Target, an MmcQ/YjbR family DNA-binding protein: MTPEQVREFALAMPEAVEQETWGHPTFRVRDRIFASTSADGVVAIIRASKEDQAELMAADPETYDPADYFGRYGWVRAQLASADPDEIRELVVEGWRRAAPKRLVARYDGTPARTPGR

Starting design, a 94-residue minibinder: SELLRRIRELGPDASPVVAEFIEEELAKVLVPGGEPVDVLSVQPDPKKENTFLATIRVRKSGRELNLEISLDNDEAYVFDKATGNFLFAAPLPQ

Backbone model:
């Protein structure tokens, strides 16, 4: 998958904005970073949880490792060359959910599910 | 957080407080195995509020890391200064 796909997934989220710093974007909601892609387009860094990080690494250690060594803060580093786009989309949504204000998340979760293929 | 408020109040004088935060909290996650580091310098970025430029050295290898650390939203956003890449964010202590 590509860094442009990560960008599309991130910017689909409510109030998500891109902040570009010298050619590499961070994706933020209310100024909190929930995703980023590296300058060389090789990896994405995604806000997650220690639990999700451990599960991802156990299932696909080629793709996923801790961004912050030992996974203390729950950031996931994903190798985009081997990453599944559907899995990354879910991680980006969850990262946004962790970063966004509770009221914004509640509004999003209460919205009727989007119909696939519409 | 109380730490972010203290840093904002101290402004340019906050560098020792930020250095302590790096040594106590960030060093464990910046280097494999949580190896000890030395904070060689911490300076405020004159162009960016609540942003500090840090040079740290891994004691065992002597390797130096150059970081930009932006403090906001009760978090420290850590960037590699050479590439500008975002590395991770760490919560500030309450």
């Amino acid at each position: 998958m590509t860094p442009e796909q990560v960008r599309e997934f991130a910017l689909a989220m409510p109030e998500a904005v891109e902040q570009e710093t010298w050619g590499h974007p961070t994706f933020r909601v209310r100024d909190r970073i929930f995703a980023s892609t590296s300058a060389d387009g090789v990896v994405a860094i995604i806000r997650a949880s220690k639990e999700d990080q451990a599960e991802l690494m156990a299932a696909d250690p080629e793709t996923y490792d801790p961004a912050d060594y030992f996974g203390r803060y729950g950031w996931v580093r994903a190798q985009l060359a081997s990453a599944d786009p559907d899995e990354i989309r879910e991680l980006v949504v969850e990262g946004w959910r962790r970063a966004a204000p509770k009221r914004l998340v509640a509004r999003y979760d209460g919205t009727p599910a989007r119909t696939p293929g519409r | 957080s109380e730490l972010l408020r203290r840093i904002r109040e101290l402004g340019p004088d906050a560098s020792p407080v930020v250095a302590e935060f790096i040594e106590e909290e960030l060093a464990k996650v910046l280097v494999p195995g949580g190896e000890p580091v030395d904070v060689l310098s911490v300076q405020p970025d004159p162009k960016k509020e609540n942003t500090f430029l840090a040079t740290i050295r891994v004691r065992k290898s002597g390797r130096e890391l150059n970081l930009e650390i932006s403090l906001d939203n009760d978090e420290a956003y850590v960037f590699d200064k050479a590439t500008g890449n975002f590395l991770f964010a760490a919560p500030l202590p309450q």

The site spanned several target strands and neighboring loops. It offered aromatic and aliphatic side chains (W22, I33, I45, Y69, F70, Y73 and W75) alongside charged ones (R28, D31, R32, R47, D68 and R72). Each variant was made from the best design so far, called the baseline. All structures and binding outcomes here were computed, not measured.

## Variant 1: V31I

The V31I mutant showed enhanced predicted binding. This binder loop position only grazed target Y69, whether it held valine or the larger isoleucine. Elsewhere, binder K28 no longer sat near target R72. Separating these positive charges may have helped, though the contacts at position 31 explained little. V31I entered the baseline.

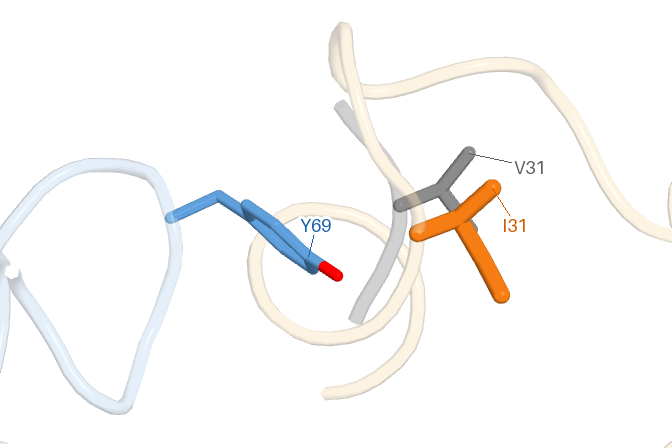
V31I beside target Y69, with the old side chain gray, the new one orange and the target residue blue. Dashes in these pictures mark polar contacts in a single prediction; a bond that most other predictions lack is treated as absent in the text.

## Variant 2: A14G and F88G

Relative to the baseline, A14G with F88G probably bound far better. Binder position 14, in helix 2, made no lasting target contact in either form. In strand 5, binder F88 had rested against target D68, Y73 and W75, whereas glycine only brushed F70 and W75.

The binder shifted, gaining backbone hydrogen bonds from its V29 to target R72 and Y73, and bringing its L30 against target F70. Losses included a salt bridge between binder E25 and target R72. The bulky ring may have propped the binder away from a better fit, although this pair alone could not assign the credit. Both changes were carried forward.

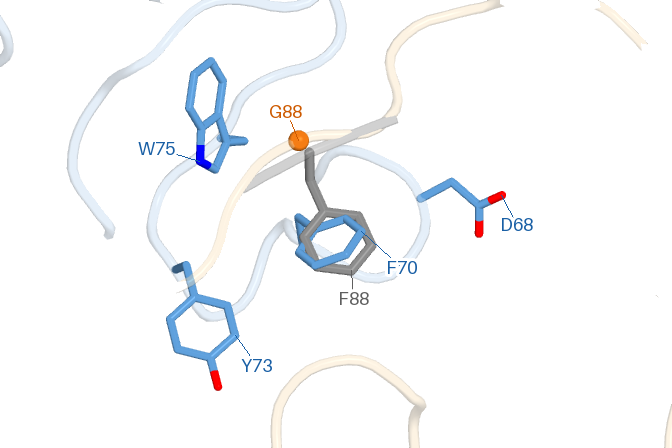
F88G with target D68, F70, Y73 and W75.

## Variant 3: S70N

S70N did essentially nothing to predicted binding. The serine in binder strand 3 had no steady partner on the target, while asparagine reached target D31 with a hydrogen bond. Such a bond may only repay the cost of displacing water. The baseline stayed as it was.

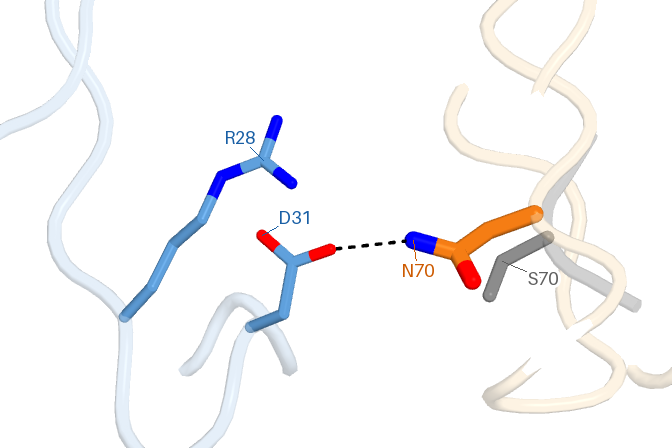
S70N with target R28 and D31.

## Variant 4: K48Q and R63G

In the K48Q and R63G mutant, predicted binding was greatly diminished. Binder loop residue K48 had formed a salt bridge with target D31, despite lying near positive R28, and glutamine merely skimmed target W22. In binder strand 3, glycine erased the bridge from R63 to target D68. Binder V29 and L30 also lost their backbone hydrogen bonds to the target. Lost charge pairing was a plausible cause, but neither change was tested alone, and neither was kept.

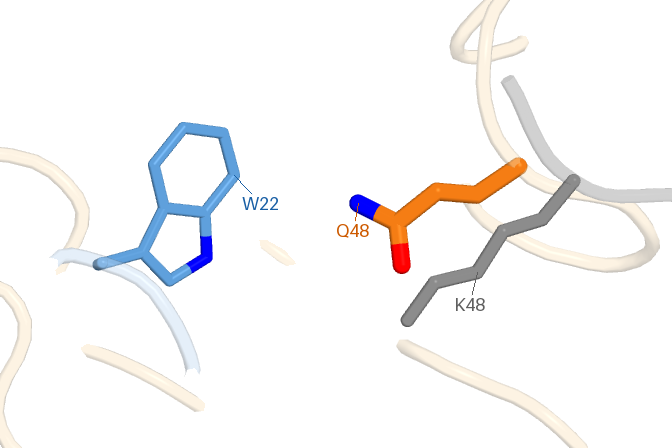
K48Q near target W22, with the old binder laid onto the new pose.

## Variant 5: F86Y

Compared with the baseline, F86Y probably bound about as well. Either ring at this binder loop position nestled against target I33, S36, I45 and W75. This largely hydrophobic patch apparently tolerated the added hydroxyl without rewarding it, and the binder retained F86.

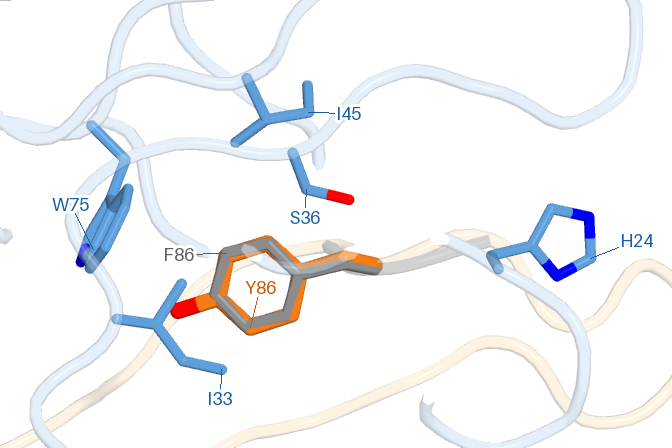
F86Y with target H24, I33, S36, I45 and W75.

## Variant 6: D13S and F79Y

The effect of D13S with F79Y on modelled binding was negligible. Binder position 13, in helix 2, had no steady target contact before or after. In strand 4, tyrosine preserved the contacts of binder F79 with target T21, W22, H24 and T26, and added a hydrogen bond to R28. The extra bond brought no evident benefit, and neither change was adopted.

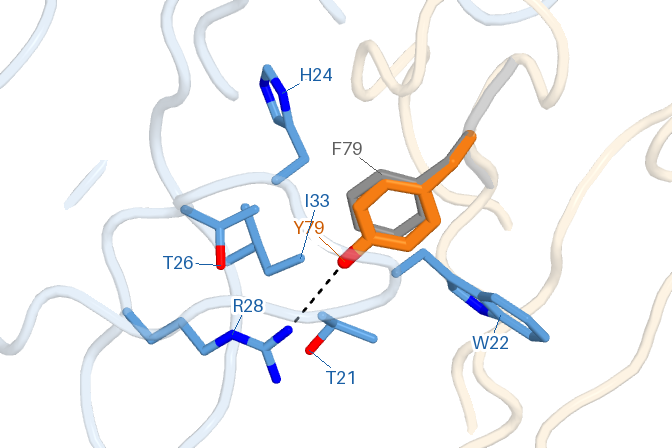
F79Y with target T21, W22, H24, T26, R28 and I33.

## Variant 7: L87V

The L87V mutant preserved predicted binding. Leucine in binder strand 5 had leaned on target F70, and valine touched both F70 and D68. A shorter hydrophobic side chain seemed sufficient here, but the baseline kept leucine.

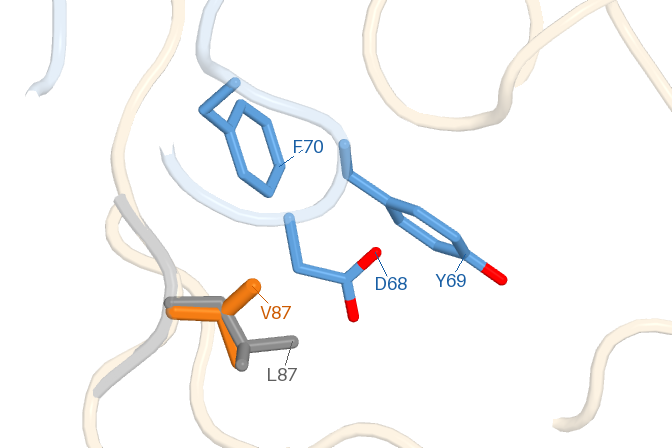
L87V with target D68, Y69 and F70.

## Variant 8: N66Y

Relative to the baseline, N66Y was expected to bind about the same. Both residues lay against target W22 from binder strand 3. Nearby, binder L67 lost its backbone hydrogen bond to W22 and binder L65 left target Y69, perhaps offsetting anything the ring offered. The change was set aside.

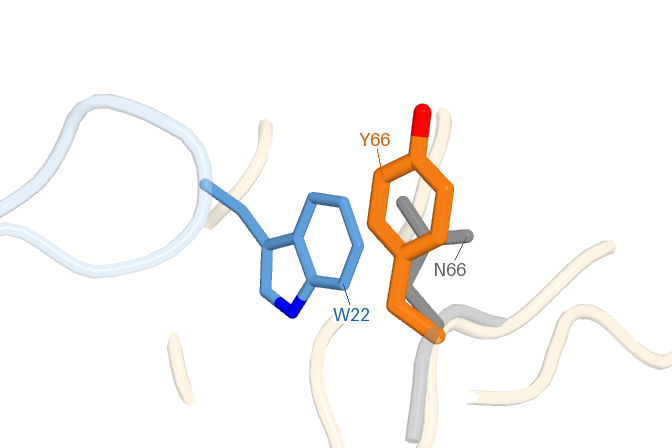
N66Y beside target W22.

## Variant 9: E75W and N85F

What E75W and N85F did to predicted binding was reduce it sharply. In binder strand 4, E75 had formed salt bridges with target R32 and R47. Binder loop residue N85 had touched target S38 and hydrogen-bonded to the backbone of A39. The variant could not be placed reliably on the target, so its contacts were unknown. Large aromatics presumably suited one or both polar sites poorly, and the pair was dropped.

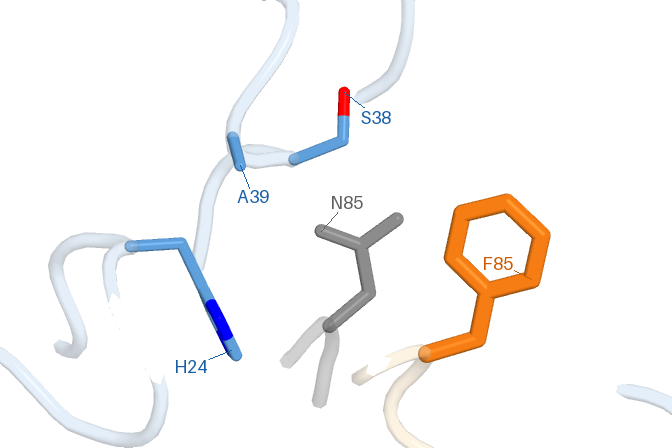
N85F with target H24, S38 and A39.

## Variant 10: G88Y

The G88Y mutant had greatly diminished computed binding. Where glycine in binder strand 5 had scarcely met the target, tyrosine pressed against target Y73. The binder shifted, losing the V29 backbone hydrogen bonds and the L30 contact with target F70 that had appeared in variant 2. A new salt bridge from binder D74 to target R32 did not compensate. This single change supported the inference that a ring at position 88 obstructed the better fit. Glycine stayed.

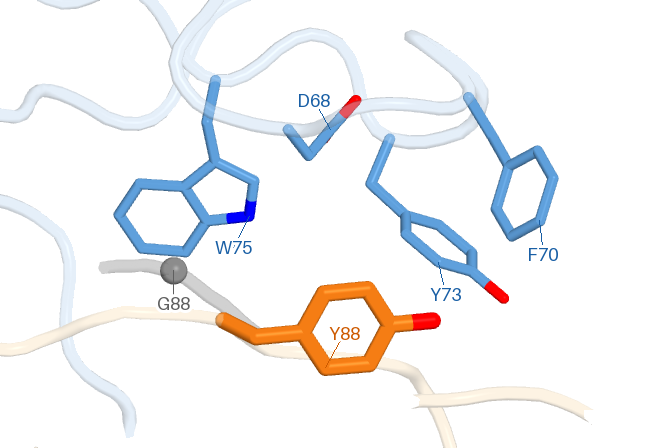
G88Y with target D68, F70, Y73 and W75.

## Variant 11: L53V

Against the baseline, L53V probably bound about equally well. Both side chains in binder strand 2 reached target W22, suggesting that the smaller one supplied enough hydrophobic surface. The change was not carried forward.

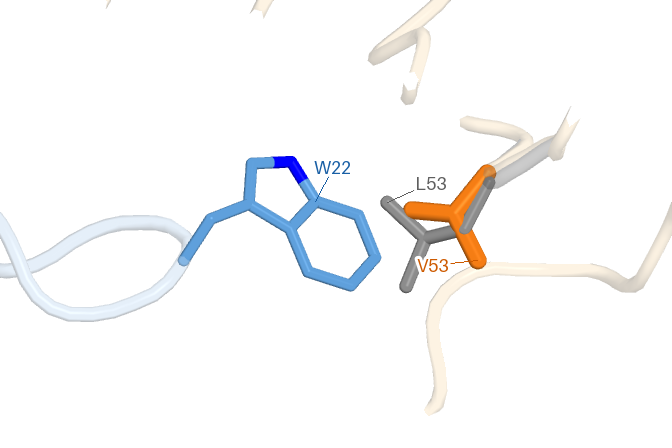
L53V beside target W22.

## Variant 12: A19V

A19V made essentially no difference to predicted binding. Neither residue at this position in binder helix 2 engaged the target steadily, which fitted the neutral result. The baseline kept alanine.

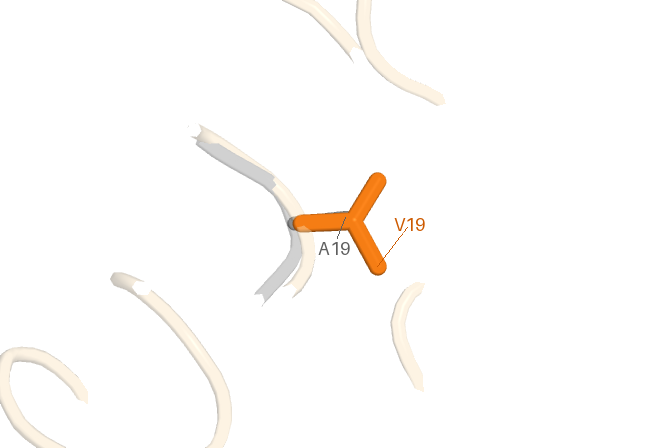
A19V, with no target residue close enough to be drawn.

## Variant 13: N66V and Y77I

In the N66V and Y77I mutant, modelled binding was diminished. Binder position 66 still touched target W22, and position 77, in strand 4, still touched target I33. However, W22 lost its contact with binder L53 and its hydrogen bond with the backbone of binder L67. That bond had also vanished in neutral variants, so it was unlikely to be the whole explanation. The branched side chains may have fitted less well, but their effects could not be separated. Both were discarded.

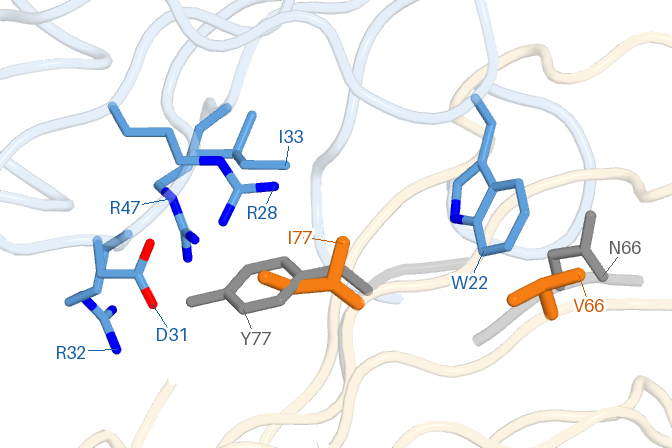
Y77I and N66V with target W22, R28, D31, R32, I33 and R47.

## Variant 14: E68Q and L87M

Relative to the baseline, E68Q with L87M was predicted to bind similarly. In binder strand 3, glutamine replaced a salt bridge to target R28 with a hydrogen bond, while removing a negative charge near target D31. These effects may have cancelled. Methionine at binder position 87 kept the contact with target F70 and also reached D68 and Y69. Neither change was kept.

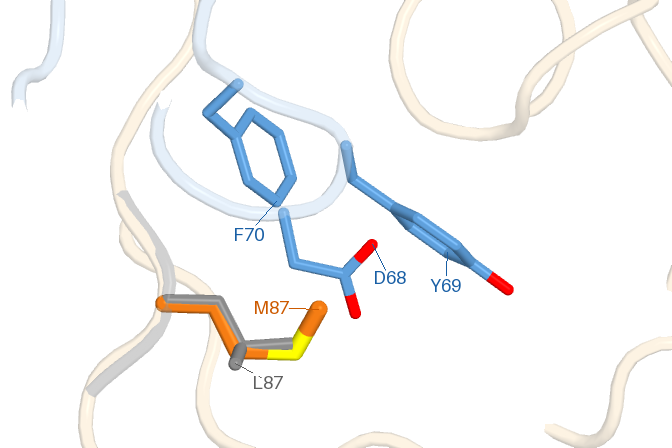
L87M with target D68, Y69 and F70.

## Variant 15: V29A and A54G

The effect of V29A with A54G was a large drop in predicted binding. In helix 2, binder position 29 gave up its backbone hydrogen bonds to target R72 and Y73 and settled against Y69 and F70. Binder I31 and P32 lost their hold on target Y69. In strand 2, A54G removed a faint contact with target W22. Valine may have positioned the backbone for bonding, or glycine may have loosened the strand. The pair was rejected.

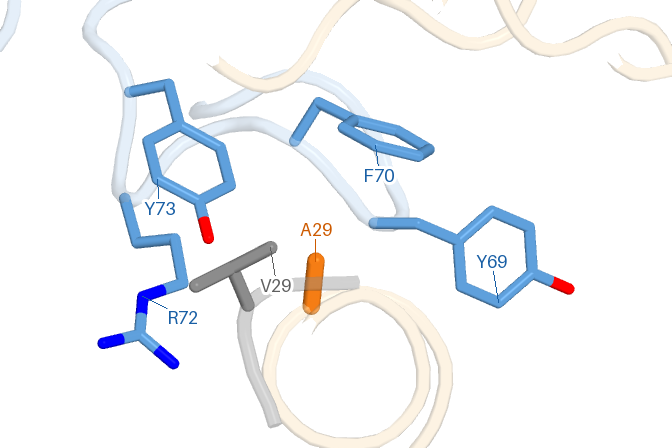
V29A with target Y69, F70, R72 and Y73, the old binder laid onto the new pose.

## Variant 16: L30V

With L30V, predicted binding was preserved. Valine in binder helix 2 still met target F70 but lost the backbone hydrogen bond to target R72, suggesting that this bond was dispensable. The baseline was unchanged.

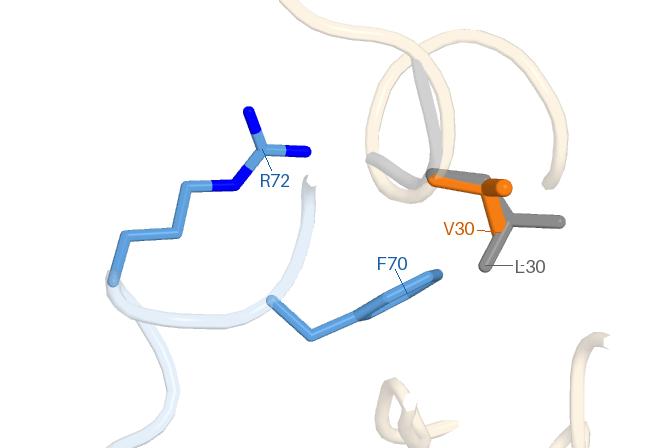
L30V with target F70 and R72.

## The final design and what the target favored

The best design was variant 2, which carried A14G, V31I and F88G and was predicted to bind far better than the start.

Final sequence: SELLRRIRELGPDGSPVVAEFIEEELAKVLIPGGEPVDVLSVQPDPKKENTFLATIRVRKSGRELNLEISLDNDEAYVFDKATGNFLGAAPLPQ

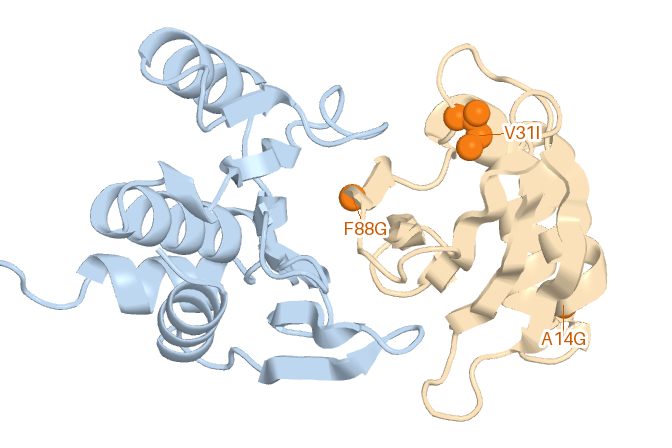
The final complex, with the target pale blue, the binder pale orange and the side chains that differ from the start as orange spheres.

The predictions favored glycine at binder position 88, apparently because it let binder V29 and L30 settle against the target loop bearing F70, R72 and Y73. Aromatic binder residues covered other patches: F79 near target W22, Y77 on target I33, and F86 against target I33, I45 and W75. Tyrosine was tolerated at binder positions 79 and 86, as was valine at 30, 53 and 87.

The favored design also paired binder K48 and R63 with target D31 and D68, and binder E75 with target R32 and R47, while binder N85 bonded to the target backbone. Evidence for keeping these polar residues, and for keeping V29, A54 and Y77, came only from paired changes.

The predictions argued against a ring at position 88 and against stripping out the charged and polar partners at 48, 63, 75 and 85. Extra side-chain hydrogen bonds brought no clear gain, and how the whole binder sat on the target seemed to matter more.